Scientist: A loop tyrosine stands out at this acidic site on a calcium-binding protein from Bacillaceae. Our binder is an antibody Fv.

The target is: MLNITKDLTDEFDIGRNWISIIQESVTFPFKAEVGDWQEWGSPVQEGDQVKVHRIDDFYDNLYGLIVNTRLGRKKYHLPLVDLEPIDLSKEQAAVIDDYKVWFSNR

The starting design is: VH: QVQLVQSGAEVKKPGASVKVSCKASGYSLIGYRIHWVRQAPGQGLEWMGWIIFKFDLKNYTQMFQGRVTMTRDTSISTAYMEVSRLRSDDTAVYYCARQDIIQSYPSPMDVWGKGTTVTVSS VL: QSALTQPPSASGSPGQSVTISCTGTSSDIGKYKYVSWYQQHPGKAPKLMIYEVSKRPSGVPDRFSGSKSGNTASLTVSGLQAEDEADYYCSSLVGRTVIVFGGGTKLTVL

The predicted pose of the binder on its target:
């Protein structure tokens, strides 16, 4: 954890700060695999590969950061926490993993 | 002043479907999650699911697997909940409730609709 | 069945205090700060009284307070008034994306 929470007390301020950190550290677009996906009947399924284009300027306390993705020609908004990067460097993937660890323990 | 206006009472037969609407009166739901909660006569509250209005992201309780659909129309600030293959034990008051997911502060279901009574009888 | 256990009833006299319990598990109340309490008068929609364990929305009197310890959340209503007679429901997040309610407690003001 890059001391992201040291001077921030509000979950939403910390979540929005993660947007800045990821935007600065991670190359877009990148490919990701959909992990456990809970929406029944979704056209997006566990194991699908999506292209992640950007992070919305938005933090939800239950889904966390929302990313804009494509599965083929179709656009989907997906929680970043449910995606596993495929084609990021080890360093860039670690930034996303650090975010996921923070979100799990928020 | 802040209201969620729900559609009127419905009487349905078993096997039919019902679609309940929930409209924000005079404001946008873009910053909100909309929950659906039902209450059978004399019973407690039962959470059915939610939809994040901006993104059409949703989650349903497993109990309604394959029978519930939650949708929305951003142009008229309205959320919808549809239950198909109705049974007599779906008789209940169905509430929508909003949750603010853009700061001022996280609050759970702070504004509720007045409820829509759905009666399923033969 | 509800995942959260509440006593089916509670009572107190005007001016007294009553505490309503809501017992869950280490997977819900014991894990998340997203614990809320709702008041429901007969024929009316629920009204939010407490969120995030102990916070009050604007307009809710400070005689309503919430707390939790381990897997149990508590709503305390002090200075009981006749208008406090209602059903009270707790709720909690379970897992990441599921909400559950307690079975409800009917509070009677004697």

Colleague: That tyrosine is Y63. Numbering runs sequentially along each chain; binder residues are marked heavy or light, and the rest are the target's. All structures and binding outcomes here are computed, not measured. Each design builds on the reference, the best so far, which stays unless beaten.

Scientist: How does light Y34W + light L93Y affect binding?

Colleague: Predicted binding suffers. Light Y34 hydrogen-bonds to E11 and light L93 rests against L62. The larger rings may crowd these spots, but the variant has no reliable pose to judge from.

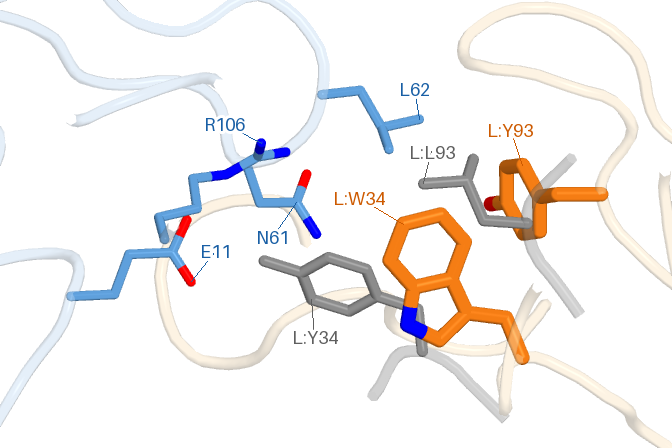
Light Y34W + light L93Y near E11 and L62, with old side chains gray, new ones orange and target residues blue. The close-ups each come from a single predicted structure, whose polar contacts are dashed; the text goes by what most predictions agree on, which may be fewer bonds.

Scientist: Would heavy I52V + heavy L57M + light T97Y bind any differently?

Colleague: Yes, more strongly in the prediction, making this the reference. The pose shifts, and all three positions still touch Y63. Flexible heavy M57 gives up W37 but reaches I66, H77 and P79, while light Y97 adds a hydrogen bond to D82. Heavy backbone also gains bonds to N61. No single mutation can claim the credit.

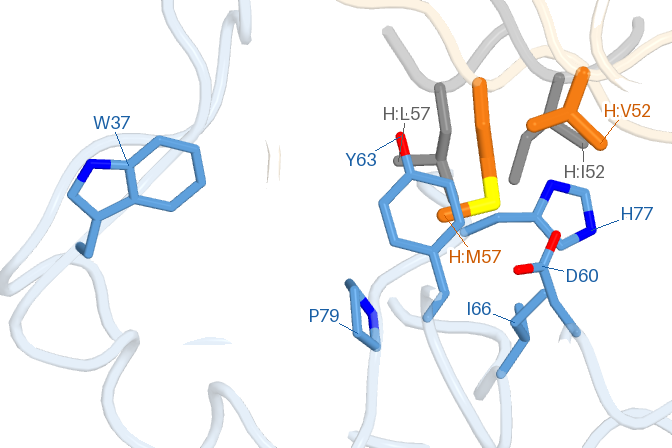
Heavy L57M + heavy I52V beside Y63, I66, H77 and P79.

Scientist: Does heavy Y105M + light R96T + light Y97H hurt?

Colleague: Yes, badly, by prediction. Heavy M105 loses the tyrosine's backbone bond to E11 and its packing against R106. Light R96's salt bridge and light Y97's hydrogen bond, both to D82, vanish as the pose shifts.

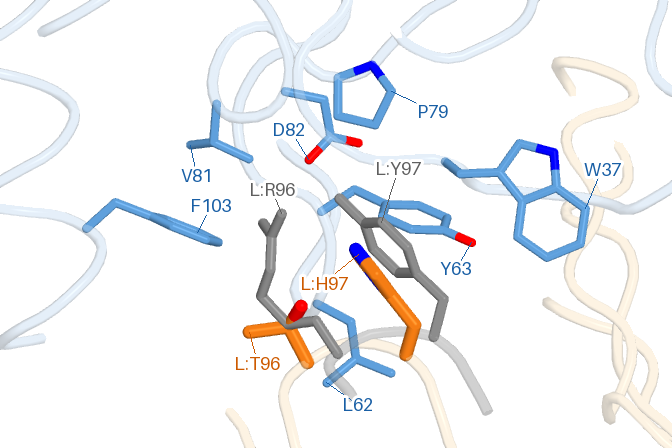
Light Y97H + light R96T near Y63 and D82.

Scientist: Is heavy N59F + heavy Q103D + heavy D110Q beneficial, detrimental or neutral?

Colleague: Strongly detrimental, as modelled. Heavy F59 cannot replace the asparagine's hydrogen bond to W40's backbone. Heavy D103 loses a backbone bond to N61, and heavy Q110 lets go of L2.

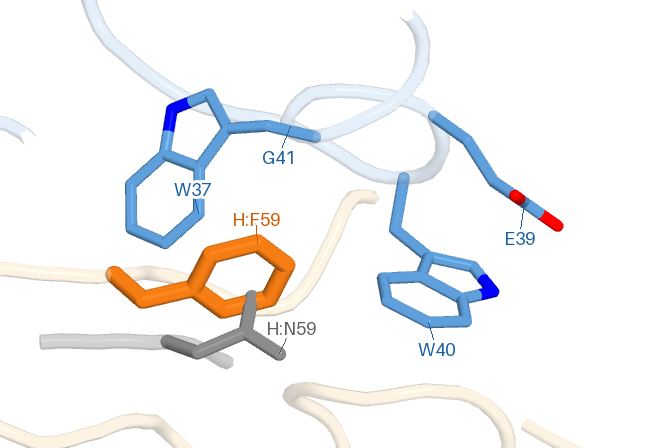
Heavy N59F near W37 and W40.

Scientist: Characterise the effect of heavy I101T + light V98Q.

Colleague: Predicted binding improves, and this becomes the reference. Heavy T101 leaves F58, stays against D60 and adds another backbone bond to N61. A small polar residue plausibly suits this polar loop. Light 98 has no steady contact either way, though its contribution isn't isolated.

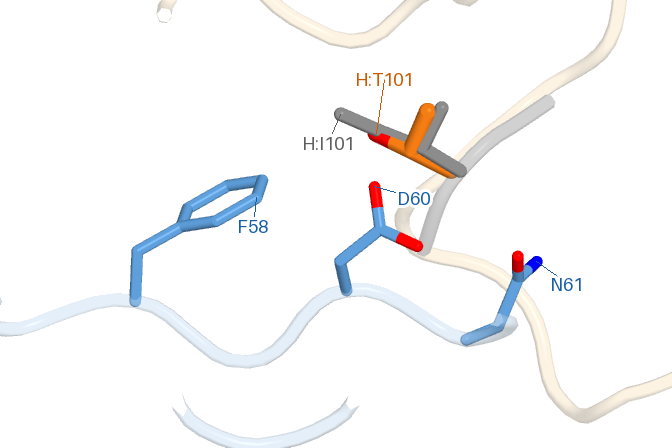
Heavy I101T beside F58, D60 and N61.

Scientist: Would heavy D100E + light R96M change binding?

Colleague: Yes, it is expected to weaken. Heavy E100 keeps the backbone bond to N61, but uncharged light M96 only grazes F103. Losing the D82 salt bridge is the likelier cost.

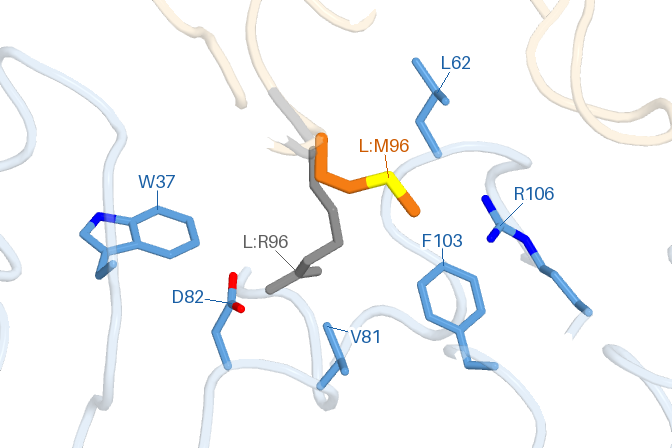
Light R96M near D82 and F103.

Scientist: Is binding harmed by heavy M57P + light R96G?

Colleague: Yes, severely, in the model. Heavy P57 abandons the methionine's whole patch of Y63, I66, H77 and P79, and light G96 has no side chain to pair with D82.

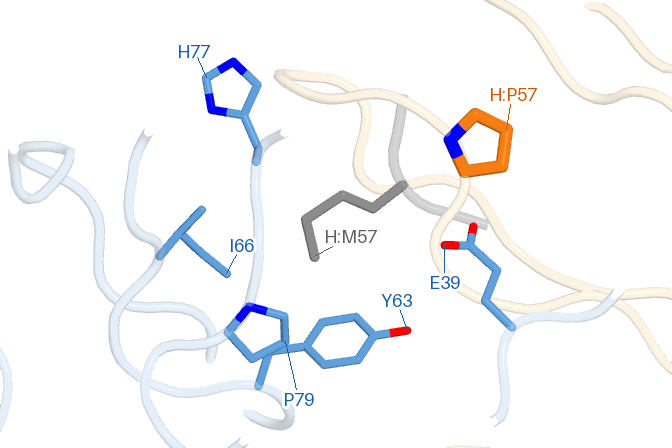
Heavy M57P near Y63, I66, H77 and P79.

Scientist: Which label fits heavy F55Y + heavy Y105R?

Colleague: Detrimental, by prediction. Heavy Y55 keeps its packing on D56, F58, I66 and H77 and adds a hydrogen bond to D56. Heavy R105, however, only brushes E11 and N61, so the ring's lost packing on L62 and R106 may outweigh that gain.

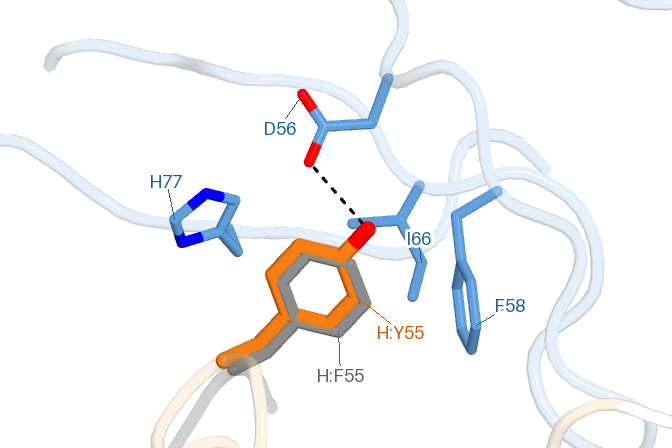
Heavy F55Y among D56, F58, I66 and H77.

Scientist: What does heavy Y105F + light Y97P do?

Colleague: Computed binding suffers. Heavy F105 retains N61 and L62 but loses E11 and R106. Light P97 trades W37, Y63 and D82 for L62, and neighbouring light R96 loses its salt bridge, perhaps because proline reshapes the loop.

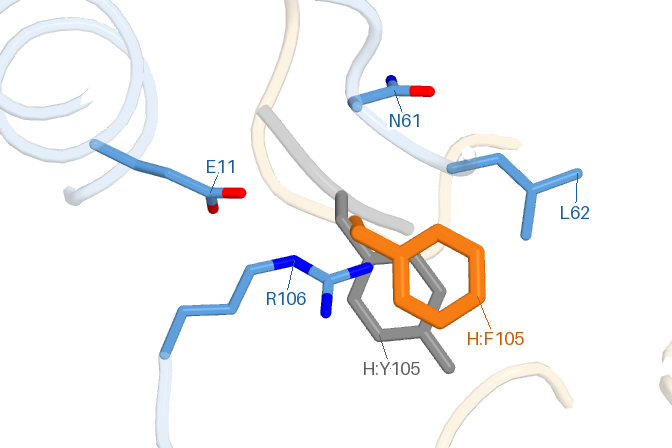
Heavy Y105F near E11, N61, L62 and R106.

Scientist: Would heavy R33Y + light Y97P differ from the reference?

Colleague: Yes, it is predicted to bind far more weakly. Heavy Y33 adds packing but replaces a salt bridge to D60 with a hydrogen bond. Light P97 holds nothing steadily, the pose shifts, and heavy D100 and heavy Q103 lose their backbone bonds to N61.

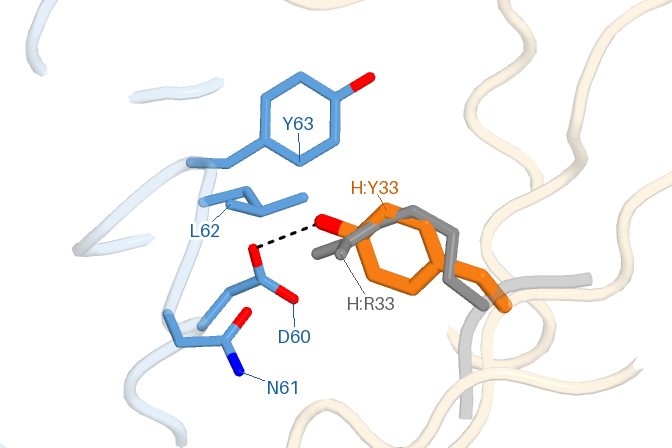
Heavy R33Y beside D60, L62 and Y63.

Scientist: Does heavy W50M + heavy S107D hurt binding?

Colleague: Yes, the predicted loss is large. Heavy M50 still touches L62 and Y63 but lacks the indole NH to bond with Y63. Heavy D107 drops serine's hydrogen bond to N61, and its charge may be unwelcome on this acidic surface.

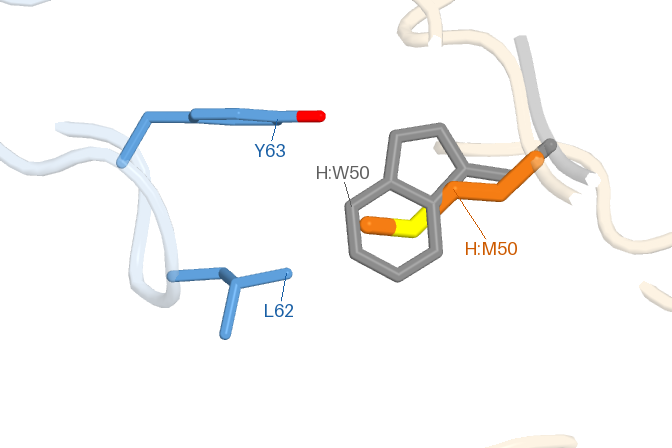
Heavy W50M against L62 and Y63.

Scientist: How would you label heavy T101D + light K33Y?

Colleague: Detrimental, as computed. Heavy D101 bonds to Y59 but loses N61 and sits close to D60, where like charges probably repel. The pose shifts, pulling heavy R33 and heavy W50 off L62. Light Y33 loses only a glancing contact with R106.

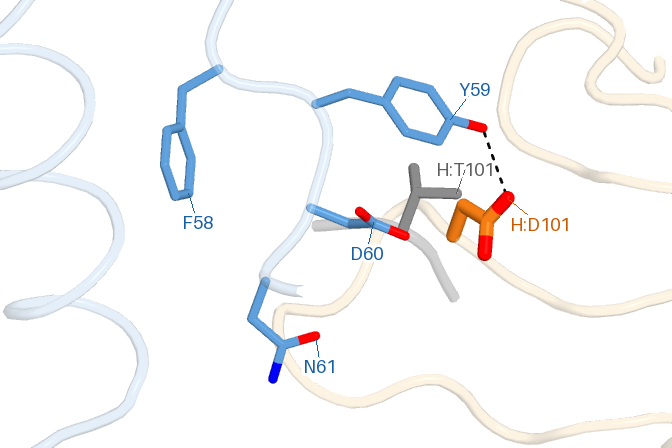
Heavy T101D near Y59, D60 and N61.

Scientist: Describe the effect of heavy N59G + light Y97K.

Colleague: Modelled binding suffers. Heavy G59 loses the asparagine's contact, now with E39. Light K97 keeps W37 and Y63 and forms a salt bridge to D82, so the contacts don't fully explain the decline.

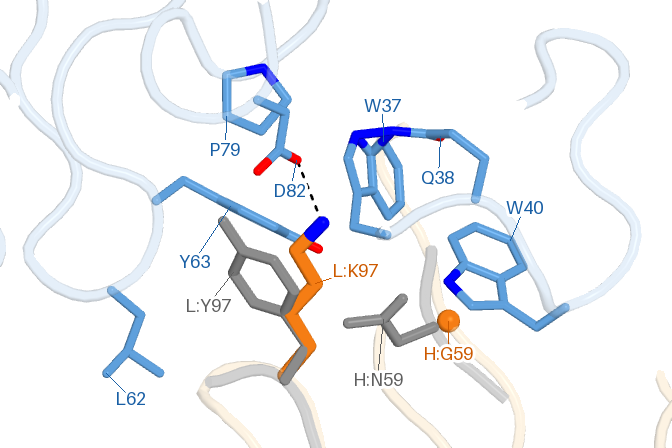
Light Y97K + heavy N59G near W37, Y63 and D82.

Scientist: Would heavy M57E + light R96L bind differently?

Colleague: Yes, far more weakly by prediction, with no trustworthy pose. Presumably glutamate suits the methionine's largely nonpolar patch poorly, and leucine cannot pair with D82.

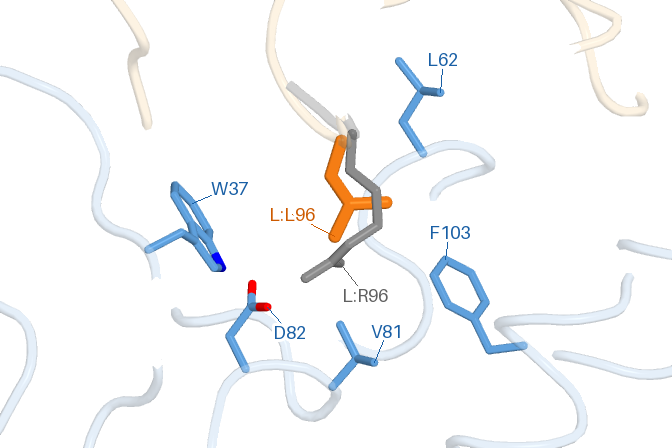
Light R96L, laid onto the reference's pose, near D82 and F103.

Scientist: Does heavy D56G + heavy I102Q do any harm?

Colleague: No, it is predicted to help, and becomes the reference. Heavy Q102 keeps isoleucine's packing on F12 and F58 while its amide bonds to Y59's backbone. Heavy 56 has no steady contact either way, but removing its charge may help heavy K54 form its new salt bridge with target D56. Heavy M57 also gains L78, and heavy S104 bonds to F12's backbone.

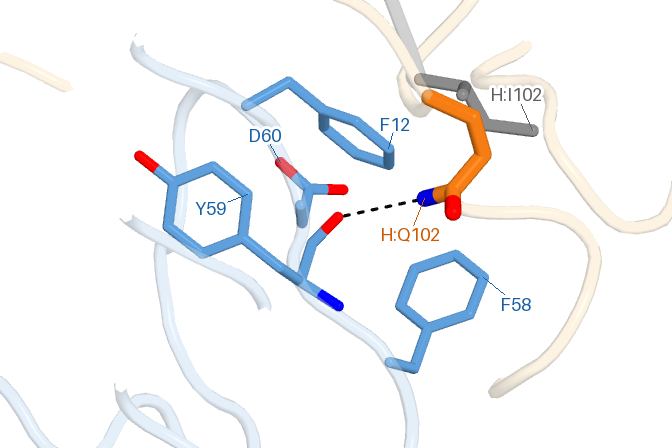
Heavy I102Q beside F12, F58 and Y59.

Scientist: Beneficial, detrimental or neutral for heavy R33Y + heavy F55Y?

Colleague: Sharply detrimental in the prediction. Heavy Y55 again bonds to D56, but heavy K54's salt bridge there disappears, as does heavy R33's with D60. Heavy M57 also slips off I66 and L78. Hydrogen bonds seem poor replacements for those charge pairs.

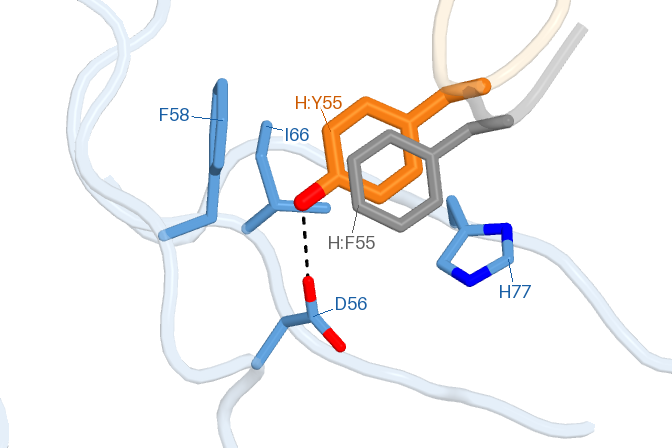
Heavy F55Y beside D56, F58, I66 and H77.

Scientist: And the effect of heavy S104A + heavy Y105K?

Colleague: Predicted binding suffers. Heavy A104 lacks the hydroxyl for bonding to D10 and F12's backbone. Heavy K105 only skims E11 and N61, losing the tyrosine's packing.

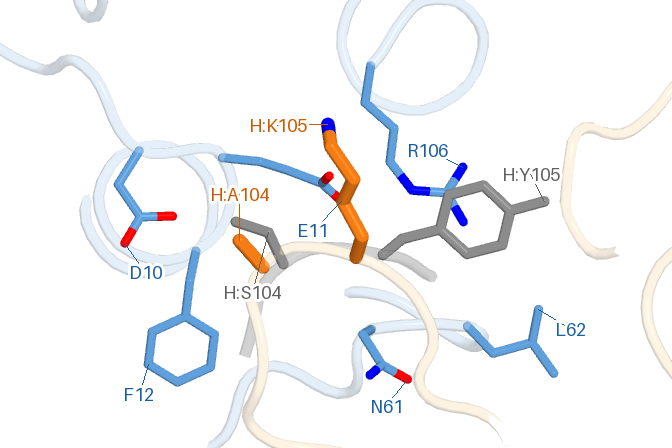
Heavy Y105K + heavy S104A near D10, E11, F12 and N61.

Scientist: Which design is best overall?

Colleague: The one carrying heavy I52V + heavy D56G + heavy L57M + heavy I101T + heavy I102Q + light T97Y + light V98Q. Its predicted binding is far better than the start's, with a confidently modelled interface.

Its sequence is: VH: QVQLVQSGAEVKKPGASVKVSCKASGYSLIGYRIHWVRQAPGQGLEWMGWIVFKFGMKNYTQMFQGRVTMTRDTSISTAYMEVSRLRSDDTAVYYCARQDTQQSYPSPMDVWGKGTTVTVSS VL: QSALTQPPSASGSPGQSVTISCTGTSSDIGKYKYVSWYQQHPGKAPKLMIYEVSKRPSGVPDRFSGSKSGNTASLTVSGLQAEDEADYYCSSLVGRYQIVFGGGTKLTVL

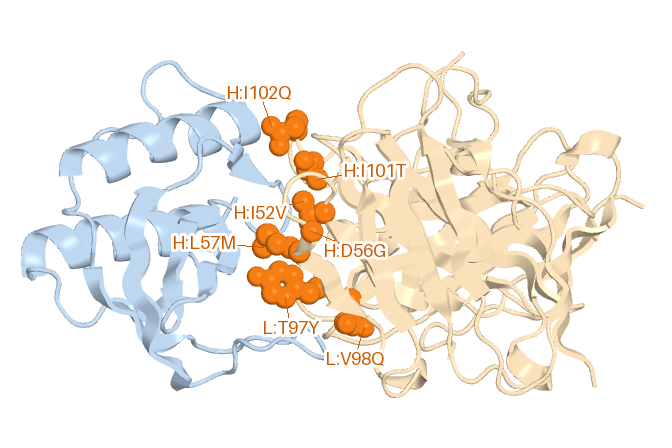
The final complex, target pale blue and binder pale orange, with side chains that differ from the start as orange spheres.

Scientist: So what does this target want?

Colleague: The predictions favor positive charges facing its aspartates: heavy R33 at D60, heavy K54 at D56 and light R96 at D82. Around Y63 they favor aromatic side chains that also hydrogen-bond, heavy W50 and light Y97, with heavy F55 and flexible heavy M57 covering I66 and H77.

Heavy CDR3 should hold N61 through its backbone and heavy S107, with uncharged polar residues at heavy 101 to 104 and tyrosine at heavy 105. The predictions argue against new acids near this surface, prolines at heavy 57 or light 97, and losing either arginine. Since mutations always come in groups here, each individual preference remains an inference.